The starting design is a 63-residue minibinder that lies along an exposed strand of its target, epoxyqueuosine reductase from the Stenosarchaea group.

Target sequence: MPGVASVVVLGVSVPRGAFSTLPKGRGEYTNTLMAGTATLRVIAFFLARQIEREGFLATIVPTEGSEFGYWYADRATLKADLSLKYAAYHAGLGSFGRNHLLINPDFGARVRMTGILTDAPLDAGSPGAAPFLHPMCEGCGKCAEVCPAGAISWDGSIDRERCADYMFRELGGLRCGMCIRVCPL

Starting binder sequence: MEYPSVTYKGRVENEDGATIVYFIHLVQLADISGFSEEEKQRDFEFVERLAQSARELFQALVD

Modelled complex:
Amino acid sequence: MPGVASVVVLGVSVPRGAFSTLPKGRGEYTNTLMAGTATLRVIAFFLARQIEREGFLATIVPTEGSEFGYWYADRATLKADLSLKYAAYHAGLGSFGRNHLLINPDFGARVRMTGILTDAPLDAGSPGAAPFLHPMCEGCGKCAEVCPAGAISWDGSIDRERCADYMFRELGGLRCGMCIRVCPL
Amino acid sequence: MEYPSVTYKGRVENEDGATIVYFIHLVQLADISGFSEEEKQRDFEFVERLAQSARELFQALVD
């Protein structure tokens, strides 16, 4: 969409029960994530129409939670998802975990997100100032230790190709979720 | 990236205690430094309307 002036990021918490069944309950976990994504899509659809009623354009960015949950406009397909988390970090919504997920103060890593791109020039407030790495991660490495793909390093970097290959090759497209399940936050 | 942004957090629940906890986060990508105070106020009021609409939509889902 040309002339993007603003991004509206939406998020919901994911029920804790979805994680308690992992790794055996990957089907249930994936279905619960898809339900959260569908909820966000419905809300985003109505908000996008409201933006259009105000005289602007709006489009909903892809979210994970379907077979095409990430943006594919960038060949590094996971960068779009990281961009939304990065924007949320700069707004003071939370810090990043060693698992490379945004750690929300209220929900931890158990959050689904989507976004609306608009040419509306929305007047946002001041950015927040949270540390980039969540302080609890300095003494913790549970996500790196459990990662079935070995994709997470202690420095907070992630091999997204290795993670994606595991989910699509080994899990048949089901979502892993182990780095969220073990996170004490 | 140093984009101006604002976050609205919300919690909606029904009479049975079923709850949705959500947030809406707005990121301004355009440079609005040249906007008048009237234009900035109008754009802020639009942000407030979107945040209120999000709350109402989440409430409807939980009811």

The binder's second strand pairs with the target through backbone hydrogen bonds, joining binder Val21, Phe23, His25 and Val27 to target Ser13, Gly11, Val9 and Val7. The binder's helix lays Phe46, Leu50 and Leu57 against a target helix bearing Ile43, Leu47 and Ile51, and also meets the target loop around Pro121. All structures here, and all judgments of whether a mutation helps binding, are computed rather than measured.

When binder lysine 40 to arginine is modeled, the complex is essentially unaffected. Either side chain only grazes target Asp123 from the helix, so exchanging one positive charge for another seems to offer little. The starting design remains the running best.

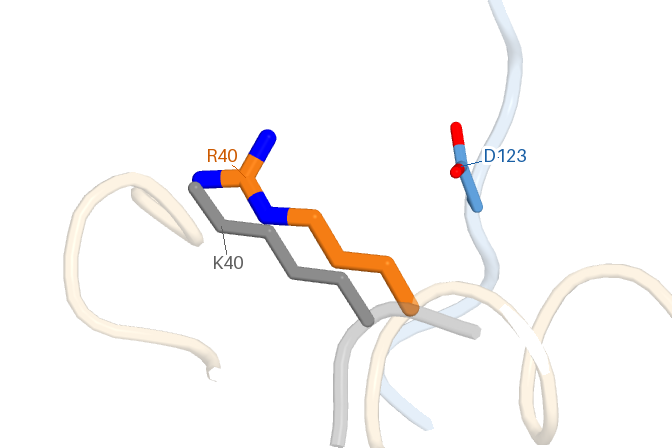
Lysine 40 to arginine, with the old side chain in gray, the new one in orange and target Asp123 in blue. In every panel, a dashed line is a polar contact in that particular model; some don't hold up in repeat predictions, and the text doesn't count them.

Aspartate 43 to arginine, in the binder's helix, gives what is predicted to be a better binder. Aspartate rests against target Pro121. Arginine keeps that contact, donates a hydrogen bond to the proline's backbone and reaches target Phe56, so its length and donor groups probably explain the gain. The mutation is kept.

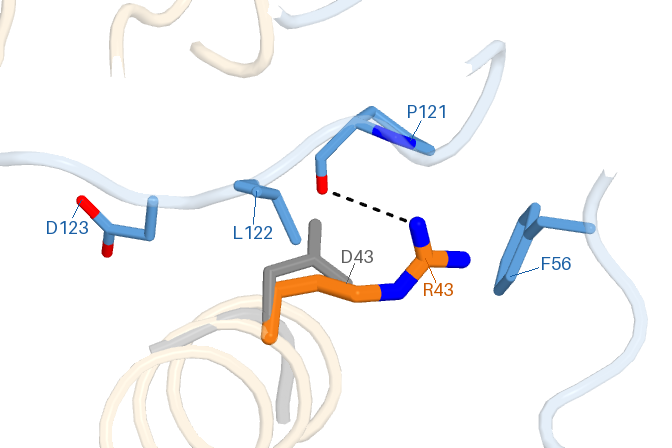
Aspartate 43 to arginine, with target Phe56, Pro121, Leu122 and Asp123.

Alanine 30 to phenylalanine with leucine 61 to valine leaves the binder weaker in the prediction. Loop residue 30 still touches target Ala5 but loses its backbone hydrogen bond there, while the shorter valine near the helix end hardly reaches target Ile43. Either loss could be responsible, and both mutations are dropped.

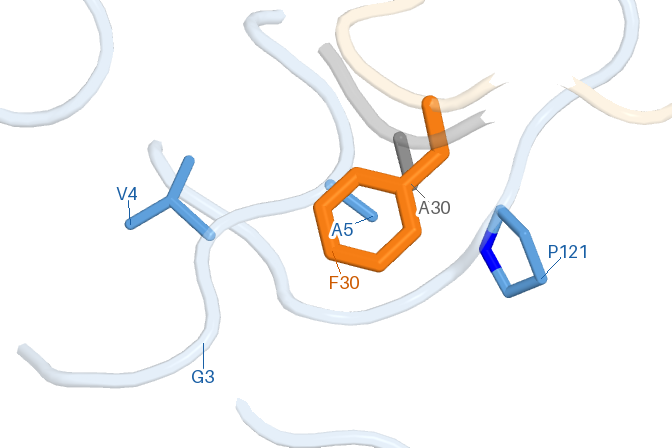
Alanine 30 to phenylalanine, with target Val4, Ala5 and Pro121.

Versus the running best, the mutant with tyrosine 22 to asparagine and histidine 25 to tyrosine is expected to bind worse. Both lie in the pairing strand. Residue 22 is marginal to the interface before and after, whereas Tyr25 keeps the backbone bond to target Val9 but no longer nestles against it. The larger ring may fit poorly, though the two effects cannot be separated. Neither mutation is kept.

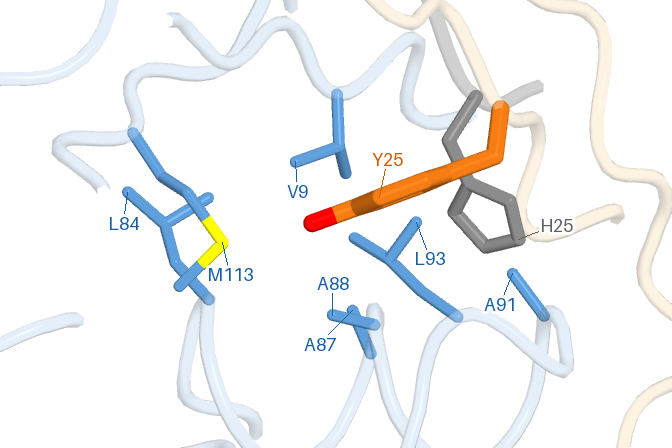
Histidine 25 to tyrosine, with target Val9, Ala87, Ala91 and Leu93.

When lysine 40 to arginine and phenylalanine 46 to tyrosine are modeled together, the complex is destabilized. Binder Arg40 again only brushes target Asp123. Further along the helix, Tyr46 retains target Glu54, Phe56 and Leu122 but loses Ile51, perhaps because the ring shifts to accommodate its hydroxyl. The pair is set aside.

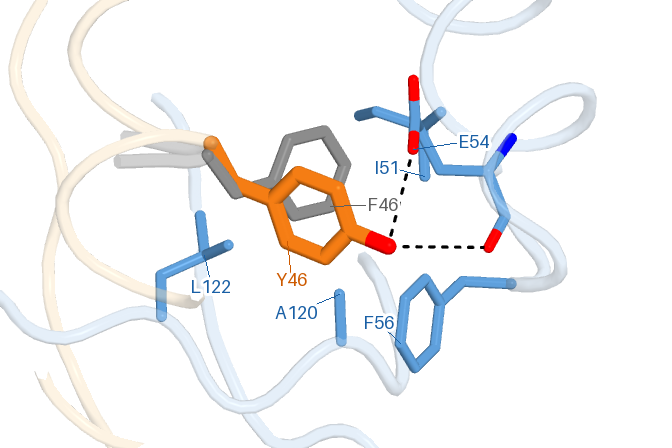
Phenylalanine 46 to tyrosine, with target Ile51, Glu54, Phe56 and Leu122.

Glutamate 2 to arginine, in the binder's N-terminal loop, is predicted to make a better binder than the running best. Glutamate only skims target His90 and Pro127. Arginine lies against both and hydrogen-bonds to the backbones of target Tyr89 and Ala130, while binder Tyr3 gains a backbone bond to target His90. Arginine can donate to carbonyl oxygens, as glutamate cannot, which plausibly anchors this end of the chain. It is carried forward.

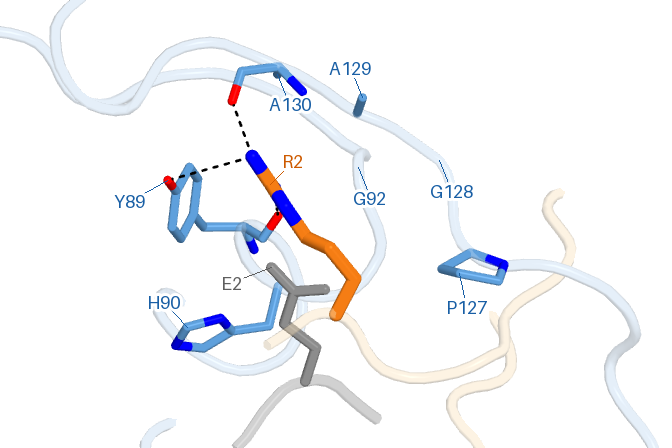
Glutamate 2 to arginine, with target Tyr89, His90, Pro127 and Ala130.

Valine 21 to glutamate leaves the binder with stronger computed binding. This strand position keeps its backbone pairing with target Ser13 and its contact with target Phe107. The carboxylate adds a hydrogen bond to Ser13, the likely source of the gain, and Glu21 joins the running best.

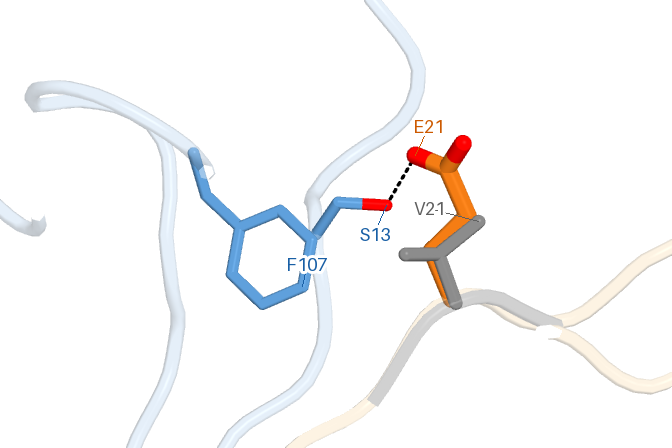
Valine 21 to glutamate, with target Ser13 and Phe107.

Versus this running best, phenylalanine 46 to tyrosine alone is predicted to bind about equally well. The hydroxyl hydrogen-bonds to target Glu54, but the ring gives up target Ile51 and Phe56. The polar gain may offset the lost packing, a compensation absent from the earlier double mutant. Phenylalanine stays.

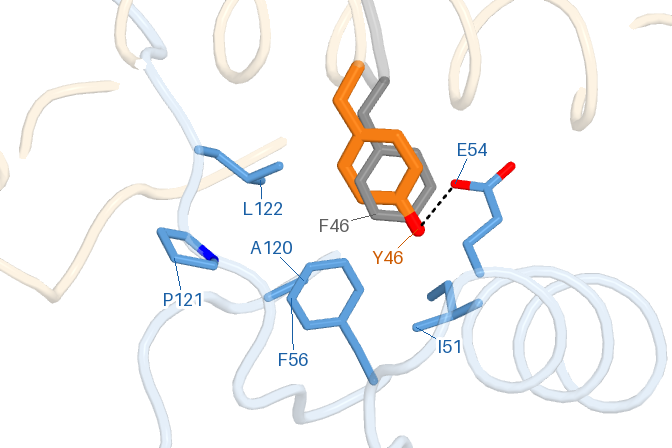
Phenylalanine 46 to tyrosine, with target Ile51, Glu54, Phe56, Pro121 and Leu122.

When alanine 30 to aspartate is modeled, the stability of the complex hardly changes. Aspartate preserves both the contact and the backbone bond with target Ala5, which suggests that this loop position contributes mainly through its main chain. Alanine is retained.

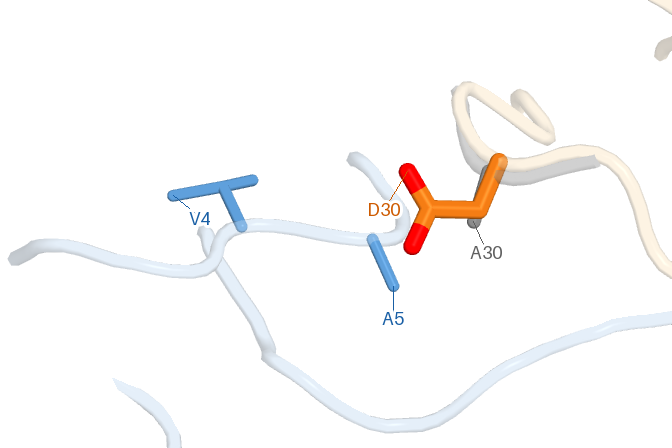
Alanine 30 to aspartate, with target Val4 and Ala5.

Arginine 43 to isoleucine with leucine 50 to aspartate, both in the helix, is predicted to give a far poorer binder. The mutant cannot be placed reliably on the target, so there are no new contacts to read. Binder Arg43 had lain against target Phe56 and the Pro121 loop, and Leu50 against target Gln50 and Ile51. Burying a charge beside Ile51 would be costly, but neither mutation is tested alone. Both are discarded.

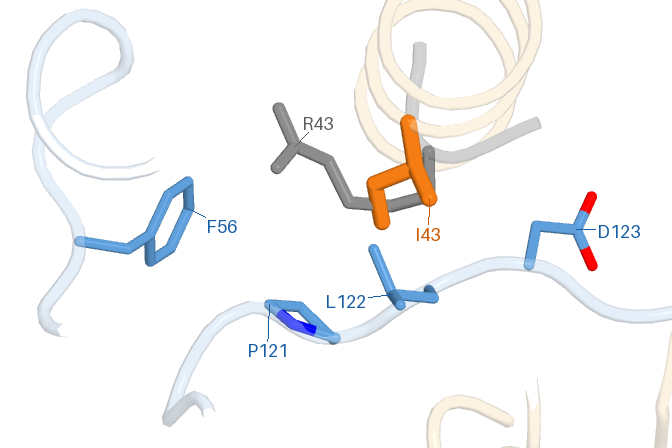
Arginine 43 to isoleucine, with target Phe56, Pro121, Leu122 and Asp123.

Serine 53 to glycine leaves the binder about as good in the model. This helix position loses its hydrogen bond to target Gln50, which apparently contributes little, perhaps because water competes for it. Serine stays.

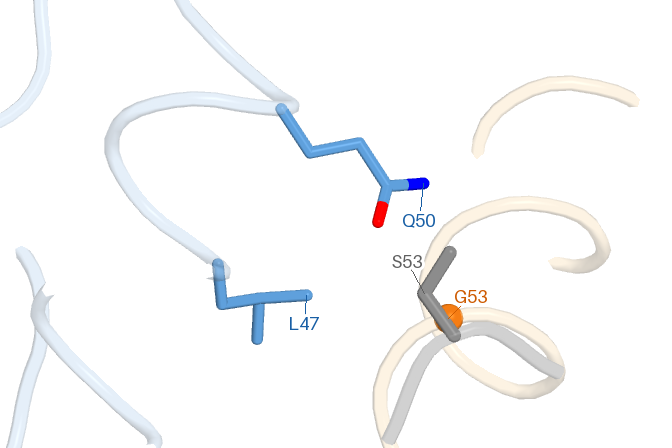
Serine 53 to glycine, with target Leu47 and Gln50.

Versus the running best, methionine 1 to glutamine with phenylalanine 44 to arginine is expected to bind better. The first residue makes only glancing contact with target His90 in either form. On the helix, Phe44 scarcely reaches target Asp123, whereas Arg44 lies against it and forms a salt bridge. That charge pair is a plausible explanation, although this mutant does not isolate it. Both mutations are kept.

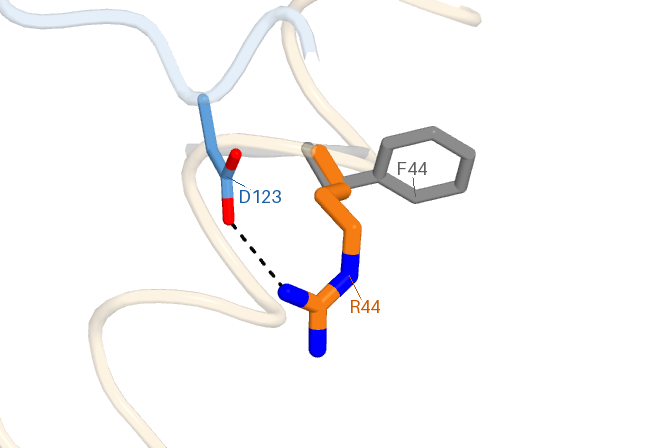
Phenylalanine 44 to arginine, with target Asp123.

When leucine 50 to histidine and alanine 54 to isoleucine are modeled, the complex is greatly destabilized. Both helix positions gain contacts, His50 with target Leu47 and Ile54 with target Leu10 and Leu47, yet binder Phe23 loses target Val9 and Leu10. A polar ring and added bulk may suit this nonpolar seam poorly, but the contacts alone do not explain so large a drop. Neither mutation is kept.

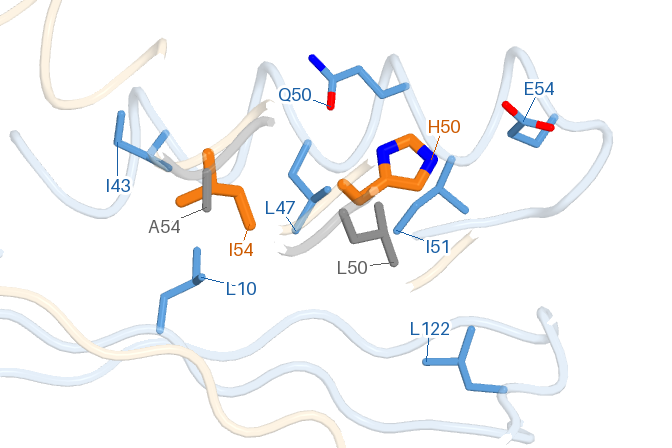
Leucine 50 to histidine and alanine 54 to isoleucine, with target Leu10, Leu47, Gln50 and Ile51.

Valine 27 to isoleucine with arginine 43 to leucine yields a predicted improvement on the running best. In the strand, Ile27 keeps valine's hold on target Val7 and Ala91 and extends to Ala87 and Leu93. In the helix, Leu43 meets target Pro121, Leu122 and Asp123, as arginine does in the running best. Better nonpolar packing at either site could be the cause, and both mutations are carried forward.

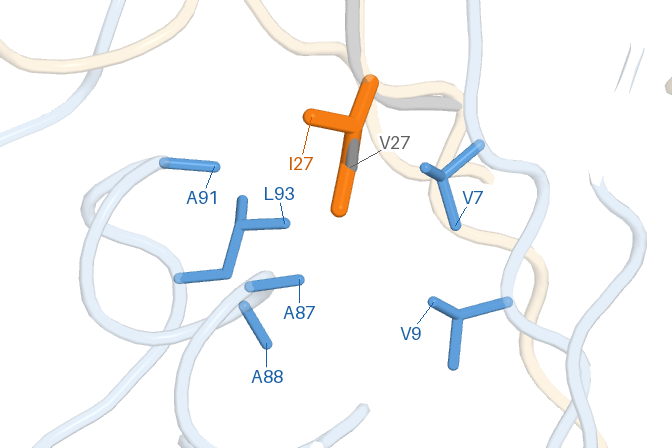
Valine 27 to isoleucine, with target Val7, Ala87, Ala91 and Leu93.

Leucine 43 to phenylalanine leaves computed binding about the same. The ring keeps target Pro121 and Leu122 and exchanges Asp123 for Phe56, apparently an even trade. Leucine stays.

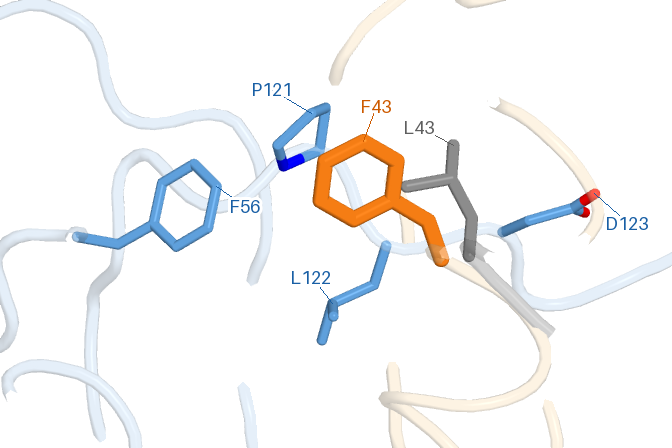
Leucine 43 to phenylalanine, with target Phe56, Pro121, Leu122 and Asp123.

Versus the running best, leucine 50 to glutamate is predicted to bind worse. Glutamate gains a hydrogen bond to target Gln50 but surrenders leucine's contact with target Ile51, and the binder's N-terminal segment also loses contacts. The new bond probably cannot repay the cost of placing a charge on a nonpolar surface, and leucine is retained.

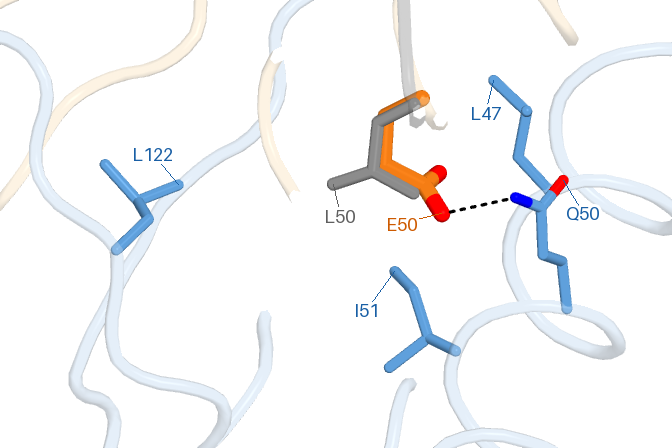
Leucine 50 to glutamate, with target Leu47, Gln50, Ile51 and Leu122.

The best design overall carries Gln1, Arg2, Glu21, Ile27, Leu43 and Arg44. It is predicted to bind far better than the start, and its interface is modeled with confidence.

Final binder sequence: QRYPSVTYKGRVENEDGATIEYFIHLIQLADISGFSEEEKQRLREFVERLAQSARELFQALVD

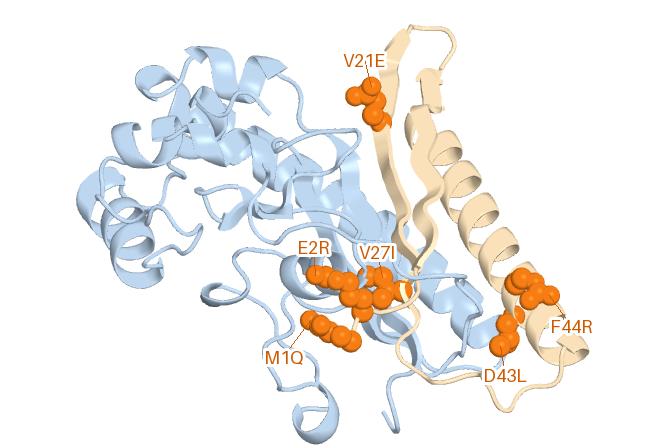
The final complex, with the target in pale blue, the binder in pale orange and the side chains that differ from the start as orange spheres.

For this target, the predictions favor a binder whose residues 21 to 30 pair, backbone to backbone, with the target from Ser13 to Ala5. Nonpolar side chains support that pairing: binder Phe23 and Ile27 on the strand, and Phe46, Leu50, Leu57 and Phe58 on the helix. At binder position 43, arginine is preferred to aspartate against the target's Pro121 loop, and leucine or phenylalanine also serves. Around the rim, the favored designs offer polar groups with specific partners: binder Arg2 for the backbone of target Tyr89 and Ala130, Glu21 for target Ser13, and Arg44 for target Asp123.

The clearest thing to avoid is a charged or polar residue at binder position 50, since every mutant carrying one fares worse, although only glutamate is tested alone. Larger side chains at binder positions 25, 30 and 54 also deserve caution, with the caveat that each of those unfavorable predictions involves a second mutation.